Reading mutations in a minibinder for ribosomal protein S20

The target is 30S ribosomal protein S20 from the Parcubacteria group.

Target sequence: MAEKSSHKGAKTRGLSGSKTEVSIKGNRRLDASNSKVAREVERSSGEKSLAKAIRRLNTQANKKKELLVPTPNLDKAKEVAEKVTKGKILIQNLSRTQRRFVK

Starting binder sequence: SNPYERELRSLVSPEAWEEYRRIRDLRRMRAAIRRWWRRNRNGSGPSARAAAGLDEWDLNMIIYIAEQYLDALAA

Here is the predicted structure of the unmutated complex.
Amino acid sequence: MAEKSSHKGAKTRGLSGSKTEVSIKGNRRLDASNSKVAREVERSSGEKSLAKAIRRLNTQANKKKELLVPTPNLDKAKEVAEKVTKGKILIQNLSRTQRRFVK
Amino acid sequence: SNPYERELRSLVSPEAWEEYRRIRDLRRMRAAIRRWWRRNRNGSGPSARAAAGLDEWDLNMIIYIAEQYLDALAA
């Protein structure tokens, strides 16, 4: 199924030297990271799914945090991120042409 | 007053800010910021210092602030 391949492409595009499926606390996996940035790709607009992705990002204390979502989900993702974390997160659509930012 | 003006100005060099303060079009603003970053990553001077160490994440954060700045100007 091309969905997994498409998801993997979104994990690493524009993220130089990244690894995917990065092991993190609690026997979980972070979608991708390099030395500077941790990234999650979340296609669902569900609050629970978004919150889980953000919590995975939050395991990465010393990295900048990026959440990629489909364009229609940008505002919902920002809303959920503001509830779940007080840290900075850059939120972009999958094509990385539109963005939101949580401070 | 524009709540994003101080933030945007602090994120770029003074020369870049002089250019950006005149821009009203979103696409032109994004393009200008990307050009400034590309031109100055390997140079010297104030713009090079401001651009040094910025990765694409930082660039997109700056672009977001500039987008909010333009939205606030239009309001």

All structures and binding effects here are model predictions, and experiments might show something different.

1. Is the Glu56Asp + Asn60Asp + Tyr64Phe variant expected to bind more strongly or more weakly than the starting binder? Prediction: far more weakly. In the starting binder, Glu56 forms a salt bridge with target Arg96, Asn60 lies against target Leu90 and Gln92 and hydrogen-bonds to Arg99, and Tyr64 rests on target Arg99, Arg100 and Phe101. The mutations shorten an acid, turn an amide into an acid and remove a hydroxyl. Each looks mild, yet together they leave no reliable bound structure. The start remains the working design.

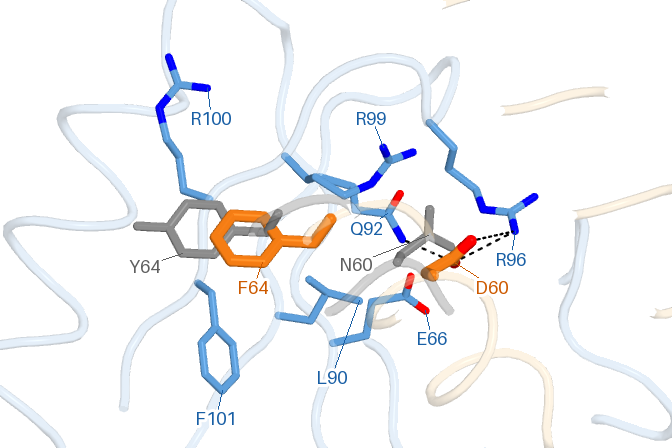
Asn60Asp and Tyr64Phe near target Leu90, Gln92, Arg99 and Phe101, with old side chains in gray, new ones in orange and target residues in blue. Each close-up shows one of several predicted models, with close polar atoms joined by dashes; the text goes by what most predictions agree on, which may be fewer bonds.

2. How does Asp55Arg affect the binder's recognition of the target? Prediction: recognition suffers greatly. Binder Asp55, in the loop before helix 5, makes a salt bridge with target Lys64. Arginine reverses that charge, so attraction probably becomes repulsion, although the variant cannot be placed on the target with confidence. Asp55 stays.

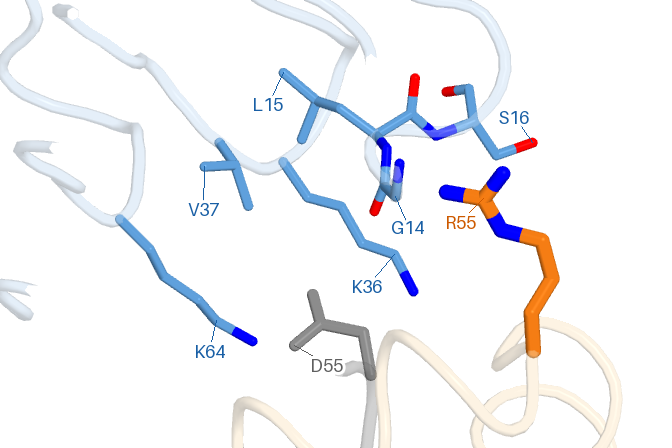
Asp55Arg laid onto the working design's pose, near target Lys36, Val37 and Lys64.

3. Would Trp57Tyr + Ile63Gln + Tyr64Met make the binder better? Prediction: probably not; it looks far worse. On helix 5, binder Trp57 nestles among target Val37, Lys64, Leu90 and Phe101 and hydrogen-bonds to the backbone of Lys65. Tyrosine may fill that site less well. However, binder Ile63 and Tyr64, both touching target Arg99, change too, and the variant's pose is too uncertain to separate the effects. None of these mutations is kept.

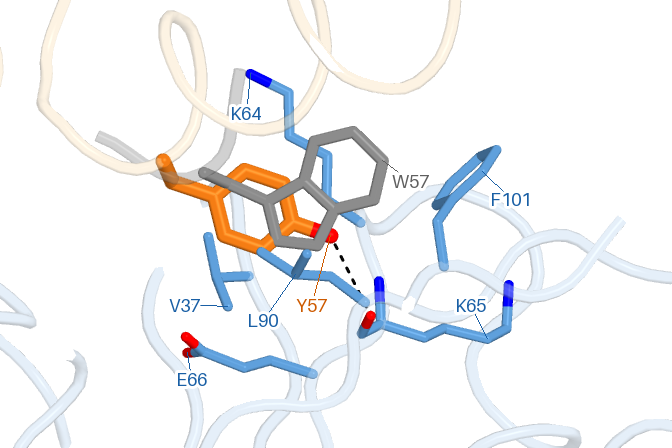
Trp57Tyr among target Val37, Lys64, Lys65, Leu90 and Phe101.

4. Does Glu7Ser + Trp57Asp + Asp58Trp make the binder less effective? Prediction: yes, much less effective. In the working design, Glu7 on helix 1 pairs with target Lys103, and Asp58 pairs with target Lys64. This step removes both acids and puts a small charged group where binder Trp57 meets a largely nonpolar patch. No dependable complex emerges, suggesting that a tryptophan one position along cannot compensate. The working design is unchanged.

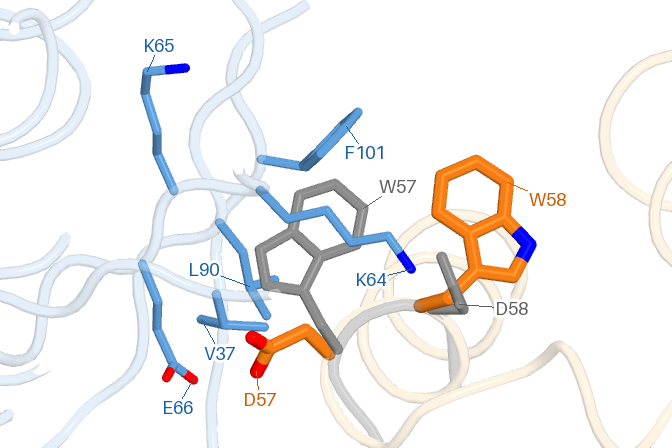
Trp57Asp and Asp58Trp laid onto the working design's pose, near target Val37, Lys64, Leu90 and Phe101.

5. True or false: Glu7Gly + Asp58Asn + Glu67Met strengthens predicted binding? Prediction: false; binding gets much weaker. These binder acids form salt bridges with target Lys103, Lys64 and Arg99, respectively. Every replacement is neutral, including asparagine, which nearly preserves the shape of aspartate. The variant's contacts are uncertain, but lost attraction to a positive surface is a plausible cause. All three acids stay.

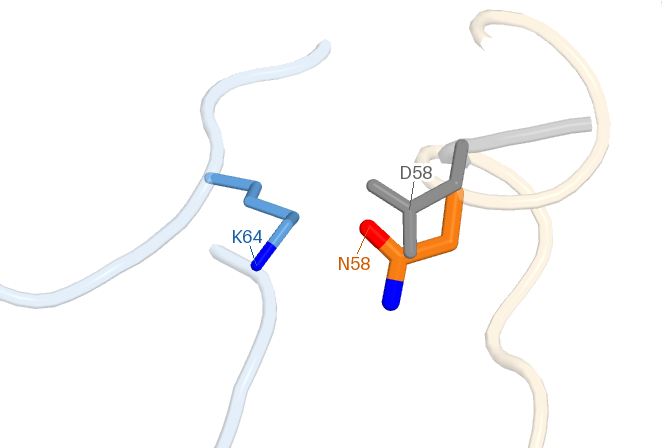
Asp58Asn beside target Lys64.

6. Which word fits the modelled binding of Asn60Glu + Tyr64Asp + Ile65Val, stronger or weaker? Prediction: weaker, by a wide margin. Binder Asn60 touches target Leu90 and Gln92, binder Tyr64 covers the target strand from Arg99 to Phe101, and binder Ile65 has no consistent partner. Acids might seem suited to so basic a target, but charge beside its Leu90 and Phe101 may be costly to bury. The variant has no convincing pose and is set aside.

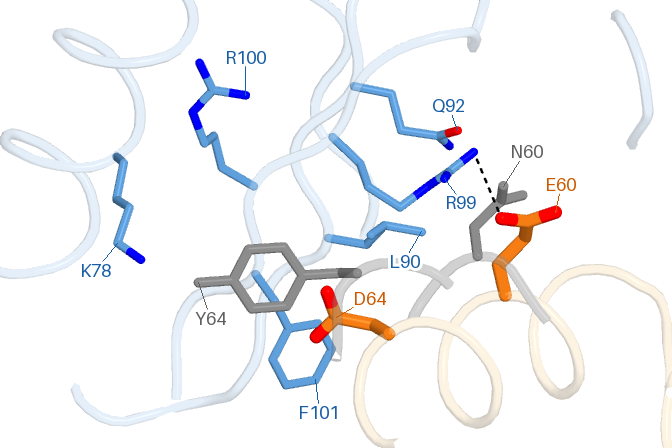
Tyr64Asp and Asn60Glu near target Leu90, Gln92, Arg99, Arg100 and Phe101.

7. What does Gly43Ser do to recognition of the target? Prediction: recognition improves. Position 43 lies in a binder loop, and neither glycine nor serine makes lasting contact with the target, so the contacts do not explain the gain. Serine allows fewer backbone conformations and might steady the loop. Gly43Ser joins the working design.

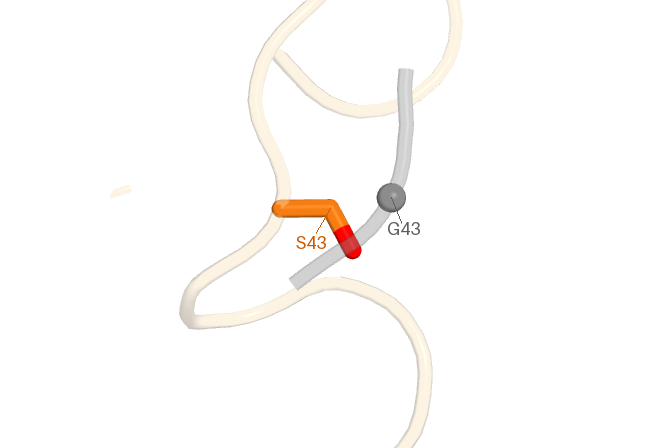
Gly43Ser in the binder, with no target residue close enough to be drawn.

8. Would Glu56Asp + Met61Arg + Glu67His improve the binder? Prediction: probably not; it looks much worse. Binder Glu56 and Glu67 pair with target Arg96 and Arg99, while binder Met61 leans on target Phe101. The step shortens one acid, removes the other and replaces a nonpolar side chain with a positive one. Any of these could contribute, and no trustworthy pose is available to distinguish them. The mutations are dropped.

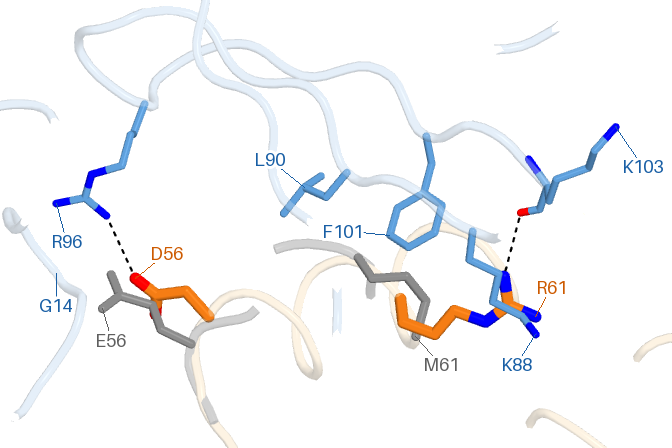
Met61Arg and Glu56Asp near target Leu90, Arg96, Phe101 and Lys103.

9. Does Glu67Leu leave the binder less able to bind its target? Prediction: yes, far less able. Binder Glu67, on helix 5, lies along target Arg99 and forms a salt bridge with it. Leucine offers nonpolar surface but no charge, and the variant finds no well-defined position on the target. Because this mutation comes alone, it suggests that an acid suits this spot much better than a greasy side chain. Glu67 stays.

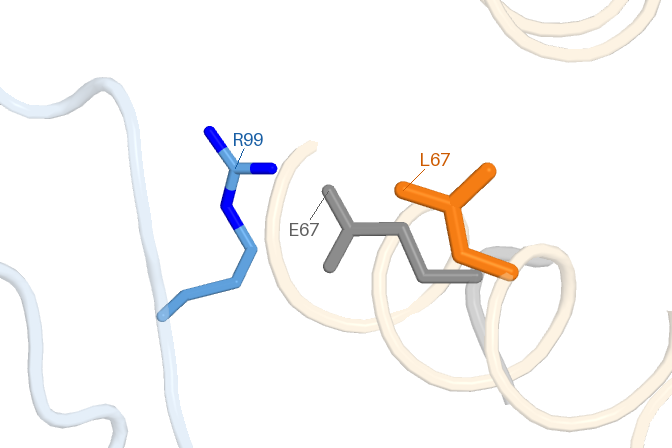
Glu67Leu beside target Arg99.

10. True or false: Tyr20Phe + Arg30Ala + Tyr64Ala strengthens computed binding? Prediction: true, binding improves. Binder Arg30, on helix 3, sits near target Arg99, so alanine may relieve repulsion between like charges. Binder Ala64 still touches target Arg99, Arg100 and Phe101, implying that a ring is unnecessary there. Position 20, on helix 2, has no regular target contact before or after. Elsewhere, binder Glu7 settles against target Lys103, and binder Asn60 gains packing and a hydrogen bond with target Arg99, while binder Glu67 loses its hold on that arginine. The credit cannot be divided, and all three mutations carry forward.

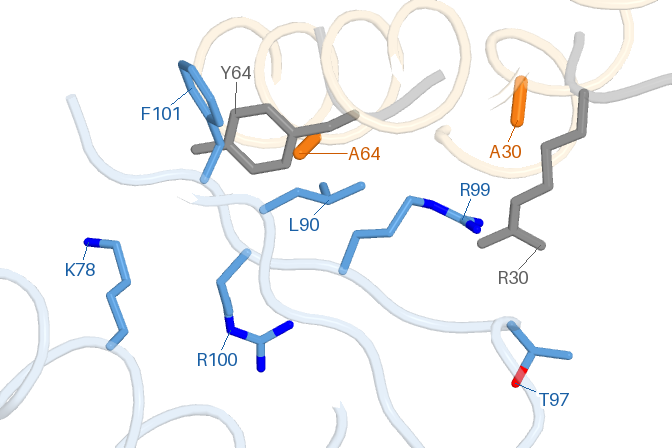
Tyr64Ala and Arg30Ala near target Arg99, Arg100 and Phe101.

11. Is the expected binding of Pro3Glu + Pro46Ser + Ile63Glu stronger or weaker? Prediction: weaker. Unlike the proline it replaces, binder Glu3 reaches target Lys103 and forms a salt bridge. Binder Glu63 keeps isoleucine's contact with target Arg99 and adds a salt bridge, while position 46, on helix 4, stays out of the interface. Binder Tyr4 and Met61 gain contact with target Phe101 and Leu90, respectively, and binder Glu7 switches its salt bridge from target Lys103 to Lys88. These mostly attractive changes do not explain the decline. The working design stands.

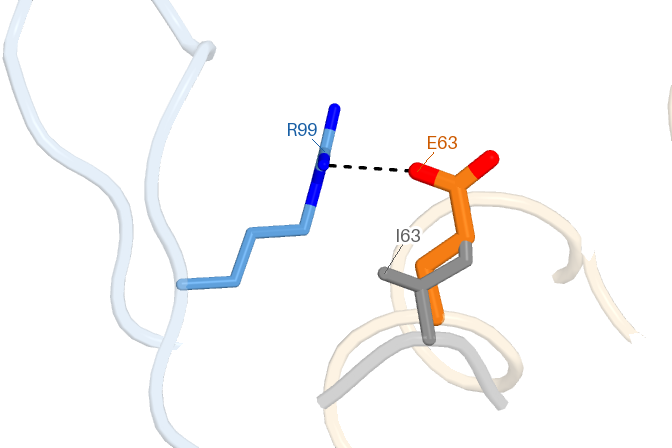
Ile63Glu beside target Arg99.

12. How does target recognition respond to Glu7Gly + Asn60Phe + Ile63Val? Prediction: it suffers badly. Glycine removes the binder acid paired with target Lys103. Binder Asn60 fits against target Leu90, Gln92 and Arg99; phenylalanine may crowd that space and cannot reproduce its side-chain hydrogen bonding. Valine also trims the binder side chain at 63, which touches target Arg99. Without a reliable pose these remain possible causes, and the mutations are discarded.

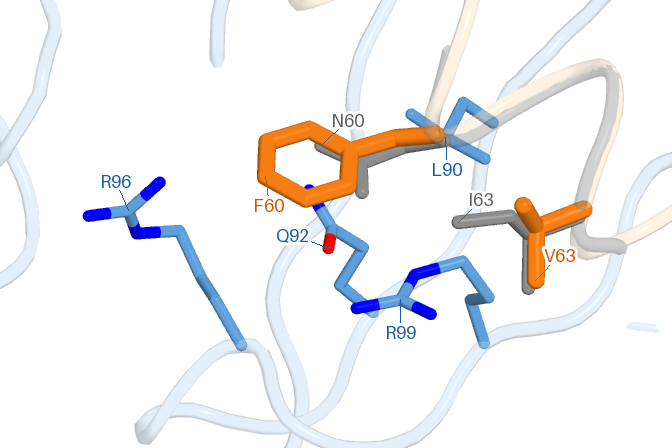
Asn60Phe and Ile63Val near target Leu90, Gln92, Arg96 and Arg99.

13. Would Glu7Asn + Asn60Ala + Ala64Arg give a better binder? Prediction: probably not; it looks far worse. The binder gives up the charge that pairs with target Lys103 and the amide beside target Gln92 and Arg99. It also replaces compact Ala64 with a long positive side chain next to target Arg99 and Arg100, where repulsion is plausible. The bound arrangement becomes uncertain, and nothing carries forward.

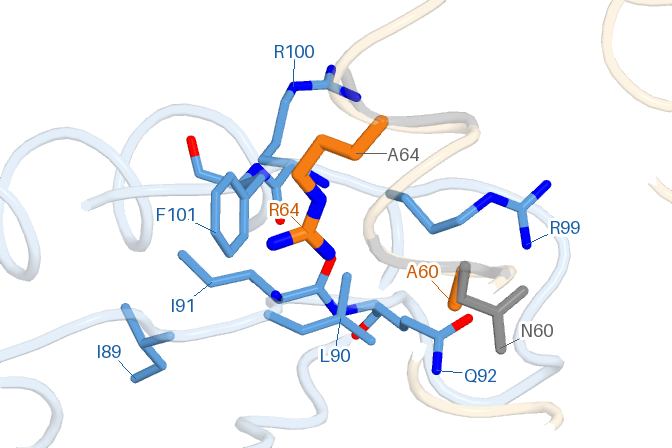
Ala64Arg and Asn60Ala laid onto the working design's pose, near target Leu90, Gln92, Arg99, Arg100 and Phe101.

14. Does Arg21Ser + Leu26Pro + Ala66Gly render the binder less effective? Prediction: no, more effective. These positions, on binder helices 2, 3 and 5, make no persistent target contact in either form. Binder Glu67 regains its salt bridge with target Arg99, while binder Asn60 loses its packing and hydrogen bond there. A subtle shift of the helices or the lower positive charge might help, but the contacts do not establish a cause. All three mutations enter the working design.

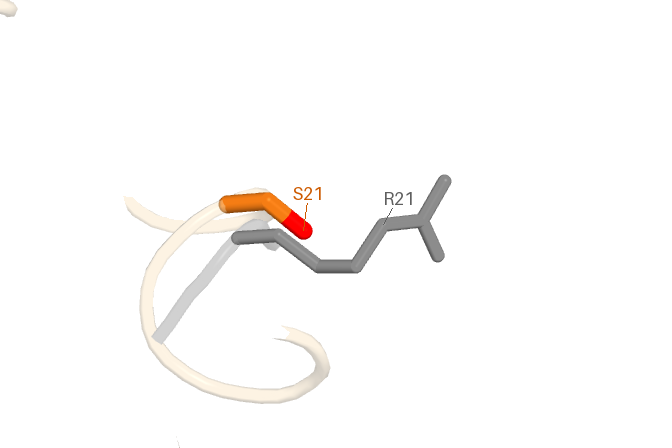
Arg21Ser in the binder, with no target residue near enough to show.

15. True or false: Trp57Thr strengthens modelled binding? Prediction: false; binding gets far weaker. The large ring system of binder Trp57 spans target Val37, Lys64, Leu90 and Phe101, and the residue hydrogen-bonds to the backbone of target Lys65. Threonine is probably too short to do the same, and the variant cannot be positioned reliably. This lone mutation points to Trp57 as an anchor, and the tryptophan stays.

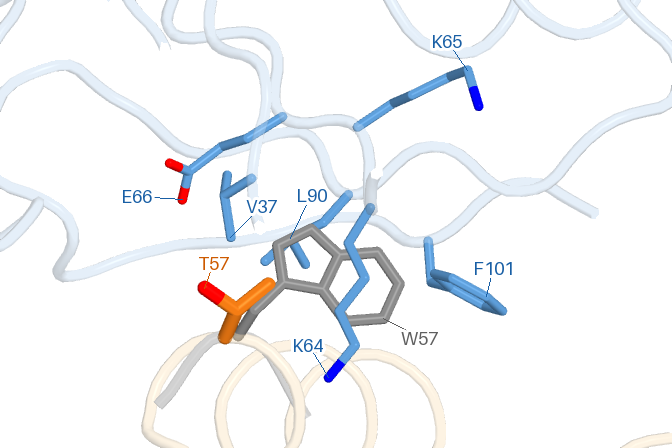
Trp57Thr laid onto the working design's pose, among target Val37, Lys64, Lys65, Leu90 and Phe101.

16. Stronger or weaker: which describes the predicted binding of Glu7Tyr + Asp58Leu + Ala64Arg? Prediction: much weaker. The binder loses the acids paired with target Lys103 and Lys64, and arginine again replaces Ala64 beside target Arg99 and Arg100. All three mutations make the binder more positive against a positive surface, a likely reason why no credible pose appears. They are not kept.

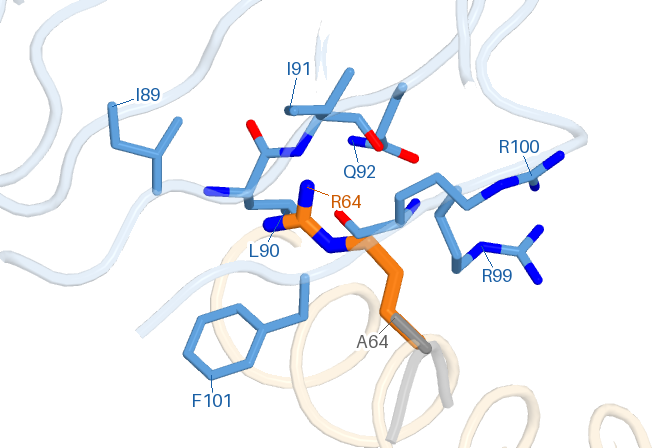
Ala64Arg laid onto the working design's pose, near target Arg99, Arg100 and Phe101.

The best design overall is the one from step 14, which carries Tyr20Phe + Arg21Ser + Leu26Pro + Arg30Ala + Gly43Ser + Tyr64Ala + Ala66Gly. It is predicted to bind far better than the start, with a confidently modelled interface.

Final binder sequence: SNPYERELRSLVSPEAWEEFSRIRDPRRMAAAIRRWWRRNRNSSGPSARAAAGLDEWDLNMIIAIGEQYLDALAA

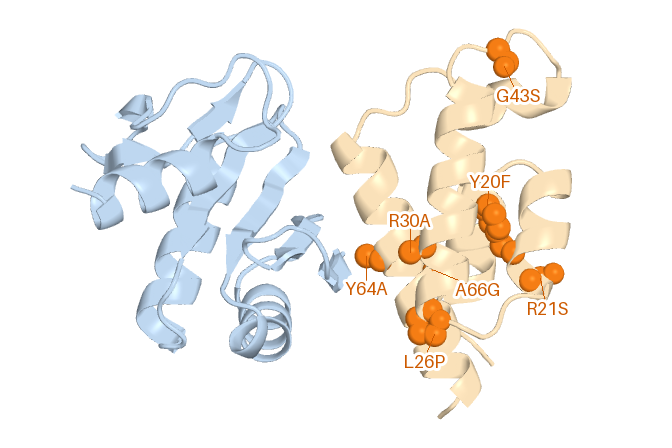
The whole final complex, with the target in pale blue, the binder in pale orange and side chains that differ from the start as orange spheres.

The predictions favor a binder whose helix 5 lays nonpolar side chains across the target's strands. Binder Trp57 supplies a large ring against target Val37, Lys64, Leu90 and Phe101. Binder Met61 and Ile65 also meet target Phe101, whose backbone hydrogen-bonds to binder Gln68, and binder Ile63 lies on target Arg99. Alanine suffices at binder position 64. A modest, neutral asparagine appears to suit position 60, although its replacements are only tested alongside other mutations.

Around this core, the predictions favor binder acids facing the target's basic residues: Asp55 and Asp58 toward Lys64, Glu67 toward Arg99, and Glu7 toward Lys103. Extra salt bridges do not guarantee a gain, while changes away from the interface can help. The clearest things to avoid are reversing the charge of Asp55, replacing Trp57 with a small residue and making Glu67 nonpolar. The combined mutations also argue, less directly, against arginine at binder positions 61 and 64.